Variants of a minibinder against teleost erythropoietin

Target, erythropoietin from Teleostei: MTGLLAFLLIVLEWTRPSLPSPLRPICDLRVLNHFIKEAQDAEAAMKTCREGCTLSESVVVPQTTVDFDVWEKKNASAKAEEVQSGLWLLQQAFNFLRTSVTNAALHSHIDNAVRNLLSVNAVLRSLNIQEFTPQANGAEIEGTWRASSAAELLQVYVNFLRGKARLLLLDAQACQQDVS

Starting binder: GLKEVYEAAVAALEQIAQELADQGDIRAEEYAKGTLKDVKFLYGRNQENETPSSAKIHLKYFKKLNLHLLKFLRERGSSAASNVIRLIEVIDQ

Computed backbone of the complex, before any changes:
């Protein structure tokens, strides 16, 4: 019920008084902030879980910190590839987490995170940002590391959305409203 | 410098959020608080080695965050939009 439906409902609410491009209201970041809130709720649930919620093996996760000097020199395609490869790694990590977690109450949190990752990808695609291919051919995913717990994986996800994903949206040409 | 602009942005956004709460505009207050959290997040994550170029990039993103808040408030006809304009002017100096 969250993910794409929540995104569509927010967009429809935003476009009611005027109807520009249907994708411009997503630039107000409320959709991303909603996904971040849901990720934080999932993190809290994993931290309080007593059984059936361990990550059986560490998982590869993207680096969440941003070196602004390096980031600023990247063109839009390079920024998009970095964000999309990180989203792909997180999707693989959450798919693995789902096989490790036996607590059914936590499956909805994991499934929601996967759906929200897909929704972020759909947003990026709707802004004419190139879709990342799953093959890492020629693309080096530098700075990856391994998260060792479900809570740590969700913290990585929160920080990734708040950092690189947000910066990509702020830099997106379709979201640039000001010529000043 | 960057710290002074950051502190001014935090203070202004706190005041803007309070004004919106006093007006009963819950959605606008939430947006302003979100902008405040985002400004704090960006300031805190890359503080270790502040350089003139890093400071300029931080100010660019502070401005972009507040331009999104400004657009939202303008579309709602909120009188708080003028306070966001003044904050953006401080960021631009």
């Amino acid at each position: 019920m969250t993910g794409l439906l929540a995104f569509l409902l927010i967009v429809l609410e935003w476009t009611r008084p005027s109807l520009p491009s249907p994708l411009r209201p997503i630039c107000d970041l409320r959709v991303l902030n909603h996904f971040i809130k849901e990720a934080q709720d999932a993190e809290a649930a994993m931290k309080t879980c007593r059984e059936g919620c361990t990550l059986s093996e560490s998982v590869v996760v993207p680096q969440t910190t941003v070196d602004f000097d390096v980031w600023e020199k990247k063109n839009a395609s390079a920024k998009a590839e970095e964000v999309q490869s990180g989203l792909w790694l997180l999707q693989q990590a959450f798919n693995f987490l789902r096989t490790s977690v036996t607590n059914a109450a936590l499956h909805s949190h994991i499934d929601n995170a996967v759906r929200n990752l897909l929704s972020v990808n759909a947003v990026l695609r709707s802004l004419n940002i190139q879709e990342f291919t799953p093959q890492a051919n020629g693309a080096e995913i530098e700075g990856t590391w391994r998260a060792s717990s479900a809570a740590e994986l969700l913290q990585v996800y929160v920080n990734f959305l708040r950092g690189k994903a947000r910066l990509l949206l702020l830099d997106a040409q379709a979201c640039q409203q000001d010529v000043s | 410098g960057l710290k002074e602009v950051y502190e001014a942005a935090v203070a202004a956004l706190e005041q803007i959020a309070q004004e919106l709460a006093d007006q009963g505009d819950i959605r606008a207050e939430e947006y302003a608080k979100g902008t405040l959290k985002d400004v704090k997040f960006l300031y805190g994550r890359n503080q270790e080695n502040e350089t003139p170029s890093s400071a300029k990039i931080h100010l660019k993103y502070f401005k972009k965050l507040n331009l999104h808040l400004l657009k939202f408030l303008r579309e709602r006809g909120s009188s708080a939009a003028s306070n966001v304009i003044r904050l953006i002017e401080v960021i631009d100096q």

All structures and outcomes here were computed rather than measured, with each effect judged by comparing predicted interfaces.

1. The first swap was tyrosine 31 to aspartate, in the binder's second helix, where Tyr31 lay against target Arg30. Computed binding was far weaker for this variant than for the starting design. No reliable bound arrangement was predicted. Aspartate can in principle pair with arginine, but its short, charged side chain probably could not replace the broad face that the ring offered Arg30. The starting design remained the best design so far.

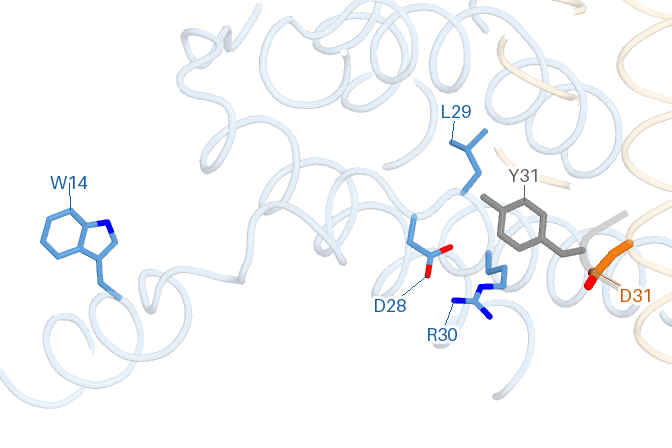
Tyrosine 31 to aspartate, with the old side chain in gray, the new one in orange, and target Trp14, Asp28, Leu29 and Arg30 in blue. Each close-up shows one of several predicted models, with close polar atoms joined by dashes; the text follows the consensus of the predictions, so the two can differ.

2. Phenylalanine 72 to tyrosine changed a ring in the binder's third helix that also rested on target Arg30. The predicted effect was much weaker binding. The variant could not be placed on the target with confidence. Since tyrosine adds only a hydroxyl, the site may have had no room or no hydrogen-bond partner for a polar group at the ring's tip. Phe72 was kept.

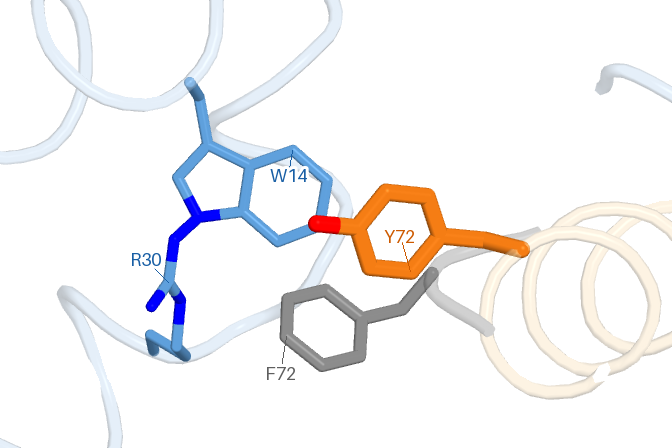
Phenylalanine 72 to tyrosine, overlaid on the earlier design's pose, with target Trp14 and Arg30.

3. Phenylalanine 72 to leucine replaced the same binder ring beside target Arg30 with a branched aliphatic side chain. This variant was predicted to engage the target far less strongly than the best design so far. Again its position on the target was uncertain. Together with the tyrosine result, this suggested that the site favored a flat, wholly nonpolar ring, and that hydrophobicity alone was not enough. The swap was dropped.

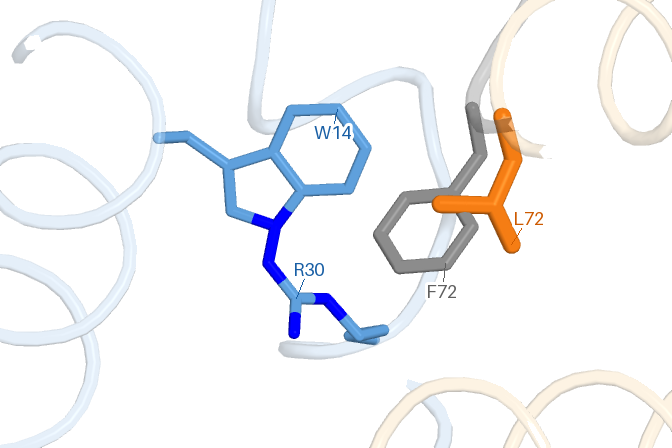
Phenylalanine 72 to leucine, superimposed on the earlier design's pose, beside target Trp14 and Arg30.

4. Arginine 45 to glutamine fell in the loop between the binder's second and third helices, where Arg45 hydrogen-bonded to target Thr64. With this swap, the modelled complex appeared more stable than that of the best design so far. Gln45 hydrogen-bonded to the backbone of target Val66 instead, and binder Leu42 gained packing against target Phe68 and Leu167. The shorter, neutral amide may have let this end of the helix settle onto the hydrophobic patch. Gln45 was carried forward.

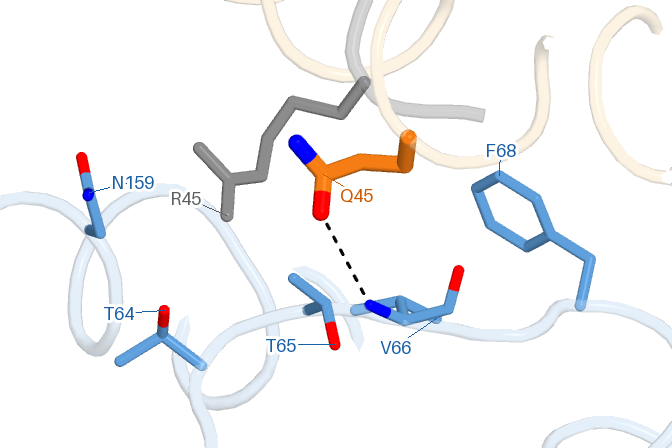
Arginine 45 to glutamine, with target Thr64, Thr65, Val66, Phe68 and Asn159.

5. Glutamate 75 to glutamine removed a charge from the binder's third helix, at a position with no lasting target contact. Computed binding was essentially unaltered. Gln75 found no steady partner either, so the charge there probably mattered little to the interface. Glu75 stayed.

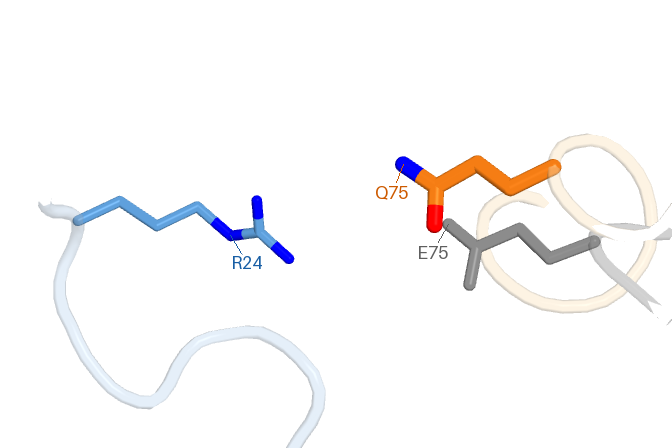
Glutamate 75 to glutamine, shown with target Arg24.

6. Tyrosine 61 to aspartate changed a residue in the binder's third helix that packed against target Phe68, Trp71, Leu167, Leu170 and Asp171 and hydrogen-bonded to Trp71 and Asp171. The expected effect was a large loss of binding strength. The prediction gave no dependable pose. Aspartate presumably left the hydrophobic surface uncovered while bringing a negative charge near target Asp171. Tyr61 was retained.

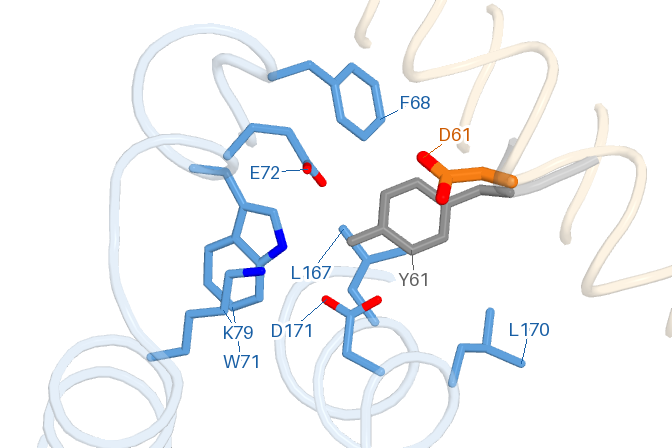
Tyrosine 61 to aspartate, overlaid on the earlier design's pose, with target residues including Phe68, Trp71, Leu167, Leu170 and Asp171.

7. Phenylalanine 41 to serine replaced a ring in the binder's second helix that lay across target Asn159, Arg162 and Gly163. The variant was predicted to hold the target less strongly than the best design so far. Ser41 only grazed Arg162, and the hydrogen bonds from binder Gln45 to the target Val66 backbone and from binder Thr51 to target Asp69 disappeared. The ring probably filled the shallow space over Gly163 and helped seat the neighboring binder loop. The swap was not kept.

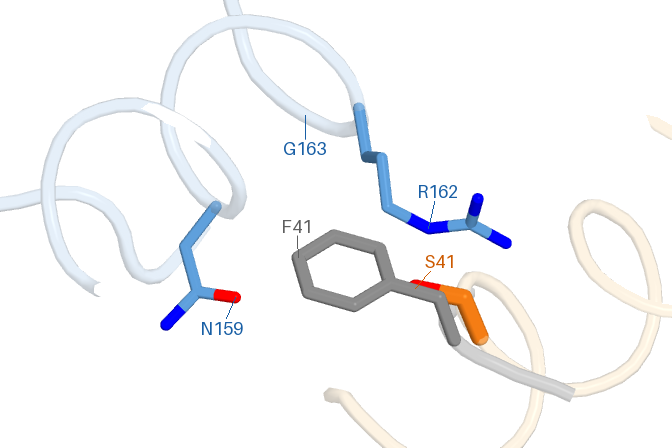
Phenylalanine 41 to serine, with target Asn159, Arg162 and Gly163.

8. Glycine 34 to glutamate added a side chain to the binder's second helix, where Gly34 had only brushed target Asn33. Carrying this swap, the predicted complex looked more stable. Glu34 packed against Asn33 and formed a salt bridge with target Arg162. The gain likely came from reaching across a gap to an opposite charge, and glutamate also favors a helix more than glycine does. This variant, with Glu34 and Gln45, became the best design so far.

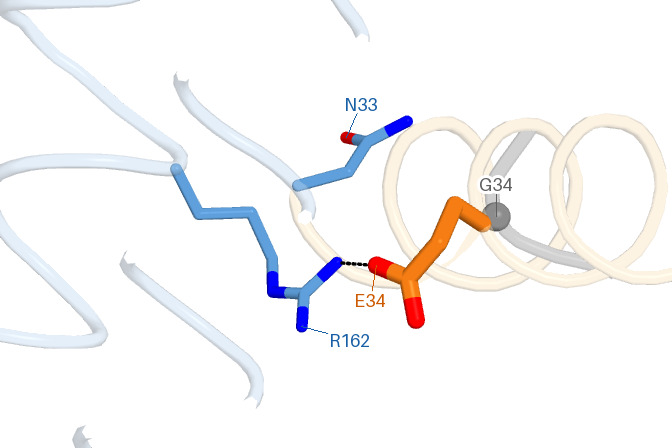
Glycine 34 to glutamate, with target Asn33 and Arg162.

9. Arginine 27 to asparagine came earlier in the binder's second helix, where Arg27 had no persistent target contact in the best design so far. Binding was computed to be about the same. Asn27 likewise held no steady contact, which suggested that neither length nor charge counted for much there in this design. Arg27 was left in place.

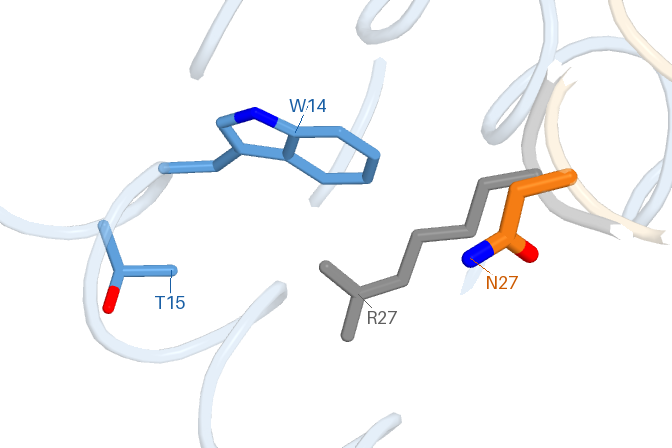
Arginine 27 to asparagine, shown with target Trp14 and Thr15.

10. Lysine 71 to alanine shortened a side chain in the binder's third helix that leaned on target Val179. The predicted effect was neither stronger nor weaker binding. Ala71 made only glancing contact with target Gln177, while binder Lys64 gained a hydrogen bond to target Gln176 and binder Leu67 gained packing against target Gln177 and Asp178. The target's C-terminal loop seemed to trade one set of contacts for another of similar worth. Lys71 stayed.

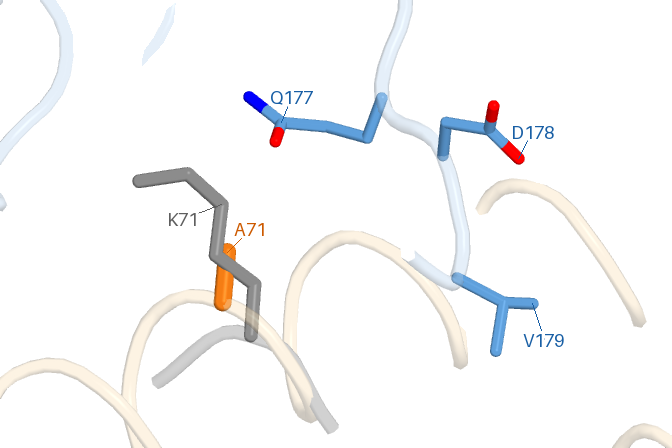
Lysine 71 to alanine, with target Gln177, Asp178 and Val179.

11. Leucine 67 to tyrosine sat one turn away on the same binder helix, where Leu67 also touched target Val179. The variant was predicted to engage the target about as strongly as the best design so far. Tyr67 kept the Val179 contact and hydrogen-bonded to target Gln177, but binder Asn46 lost its packing against target Asp67. The changes may have cancelled, or a bond to a terminal loop may have been worth little. The swap was set aside.

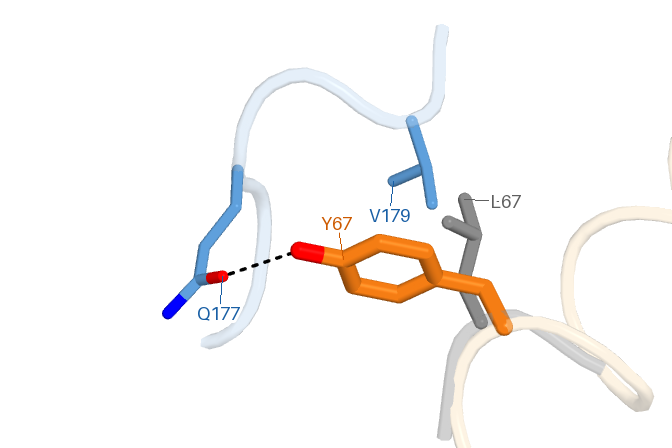
Leucine 67 to tyrosine, with target Gln177 and Val179.

12. Histidine 58 to asparagine altered a residue in the binder's third helix that rested against target Phe68. With asparagine there, the modelled complex appeared far less stable than that of the best design so far. No trustworthy binding geometry emerged. The small polar amide probably lacked the reach and surface needed to cover the Phe68 ring. The swap was discarded.

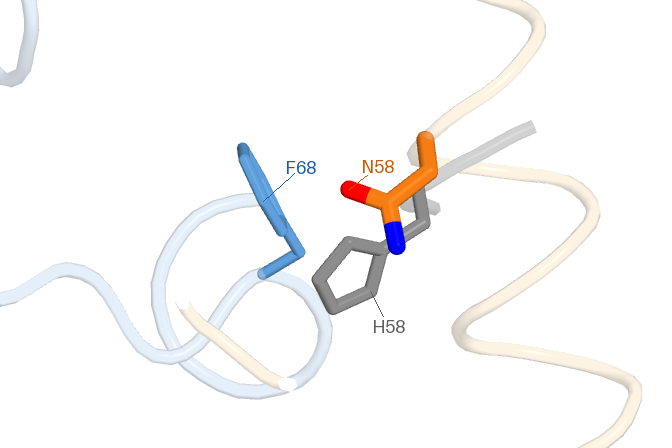
Histidine 58 to asparagine, beside target Phe68.

13. Tyrosine 61 to isoleucine returned to the binder ring that sat among target Phe68, Trp71, Leu167, Leu170 and Asp171, hydrogen-bonded to Trp71 and Asp171. Computed binding was weaker with this swap. Ile61 still touched Phe68 and Leu167 but lost the remaining packing and the hydrogen bonds. The penalty was milder than with aspartate, which suggested that nonpolar bulk did part of the job and that tyrosine's longer ring and hydroxyl did the rest. Tyr61 was again kept.

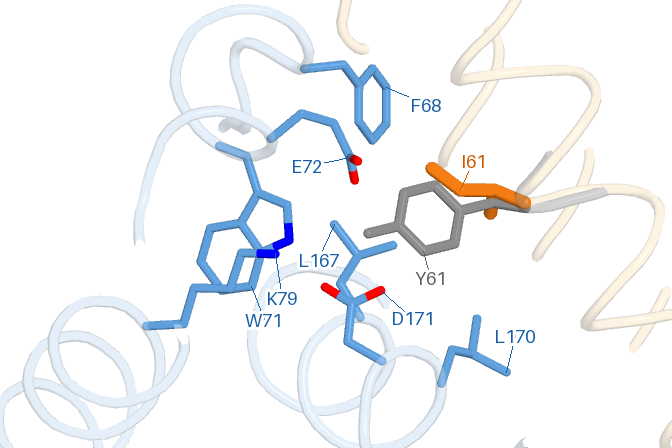
Tyrosine 61 to isoleucine, with target residues including Phe68, Trp71, Leu167, Leu170 and Asp171.

14. Lysine 71 to histidine put a ring at the binder position that touched target Val179. Binding was expected to stay about level. His71 lay against target Leu23 and Gln177. As with alanine, binder Lys64 gained a hydrogen bond to target Gln176, and binder Leu67 met target Gln177 and Asp178. Because such different replacements produced the same shift, it probably followed from removing the lysine. The best design so far was unchanged.

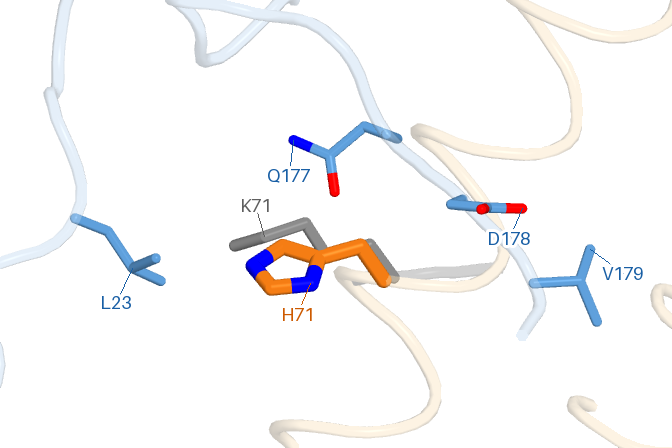
Lysine 71 to histidine, with target Leu23, Gln177, Asp178 and Val179.

15. Histidine 58 to lysine revisited the binder residue lying against target Phe68. This variant was predicted to engage the target more strongly than the best design so far. Lys58 packed against the same ring and made no new polar contact, so the contacts alone did not explain the gain. Its long, flexible methylene chain may have covered Phe68 better than histidine did, which would also fit the poor result with the shorter asparagine. Lys58 was carried forward with Glu34 and Gln45.

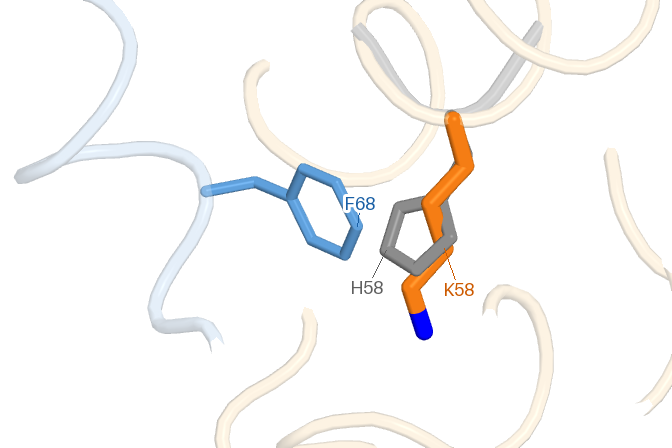
Histidine 58 to lysine, beside target Phe68.

16. Lysine 60 to glutamine neutralized a residue in the binder's third helix that formed a salt bridge with target Glu72. Carrying glutamine, the modelled complex appeared about as stable as before. Gln60 had no lasting contact with the target. The lost bridge had probably contributed little, as is common when water competes for both charges. Lys60 was retained.

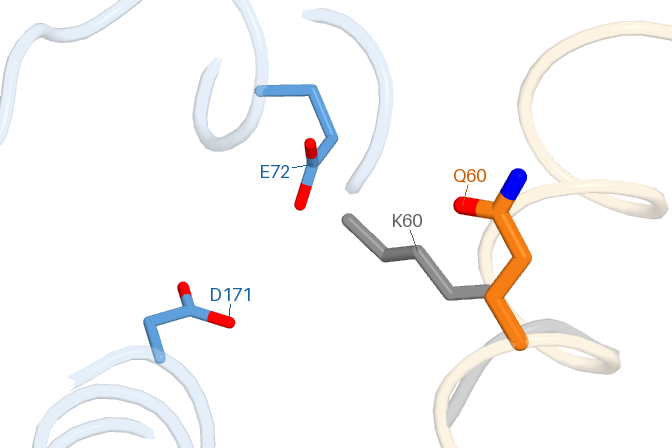
Lysine 60 to glutamine, with target Glu72 and Asp171.

The best design overall combined glycine 34 to glutamate, arginine 45 to glutamine and histidine 58 to lysine. It ranked far above the starting design in predicted binding, and its interface was modelled with confidence.

Final binder: GLKEVYEAAVAALEQIAQELADQGDIRAEEYAKETLKDVKFLYGQNQENETPSSAKIKLKYFKKLNLHLLKFLRERGSSAASNVIRLIEVIDQ

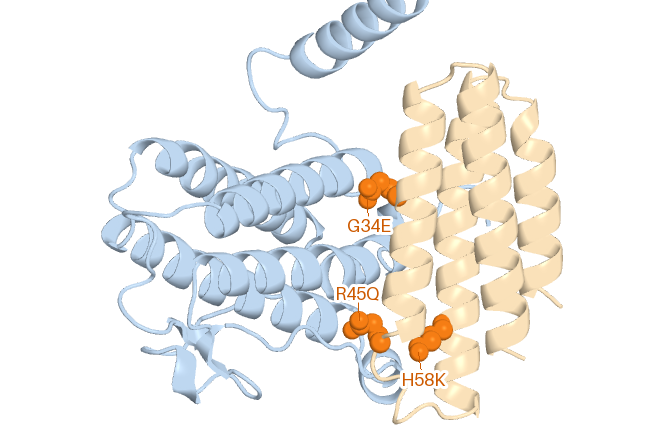
The whole final complex, with the target in pale blue, the binder in pale orange, and binder Glu34, Gln45 and Lys58 as orange spheres.

Taken together, the predictions favored a binder that laid aromatic side chains on three parts of the target. Binder Tyr61 covered the hydrophobic patch of target Phe68, Trp71, Leu167 and Leu170 while hydrogen-bonding to Trp71 and Asp171. Binder Tyr31 and Phe72 both lay against target Arg30, and binder Phe41 spanned target Asn159, Arg162 and Gly163.

Around these anchors, the predictions preferred a long side chain, lysine, at binder position 58 against target Phe68, and a neutral glutamine at position 45 to meet the backbone of target Val66. They also favored glutamate at position 34, where it joined binder Asp38 opposite the basic surface of target Arg162 and Arg166. Binder positions 27, 60, 67, 71 and 75 tolerated the swaps tried, and new contacts with the target's C-terminal loop brought no clear predicted benefit.

The changes to avoid, by these predictions, were small polar or acidic side chains in place of the packing residues at binder positions 31, 41, 58 and 61. Even milder swaps at the anchors were disfavored: isoleucine fell short of tyrosine at position 61, and neither tyrosine nor leucine came close to phenylalanine at position 72.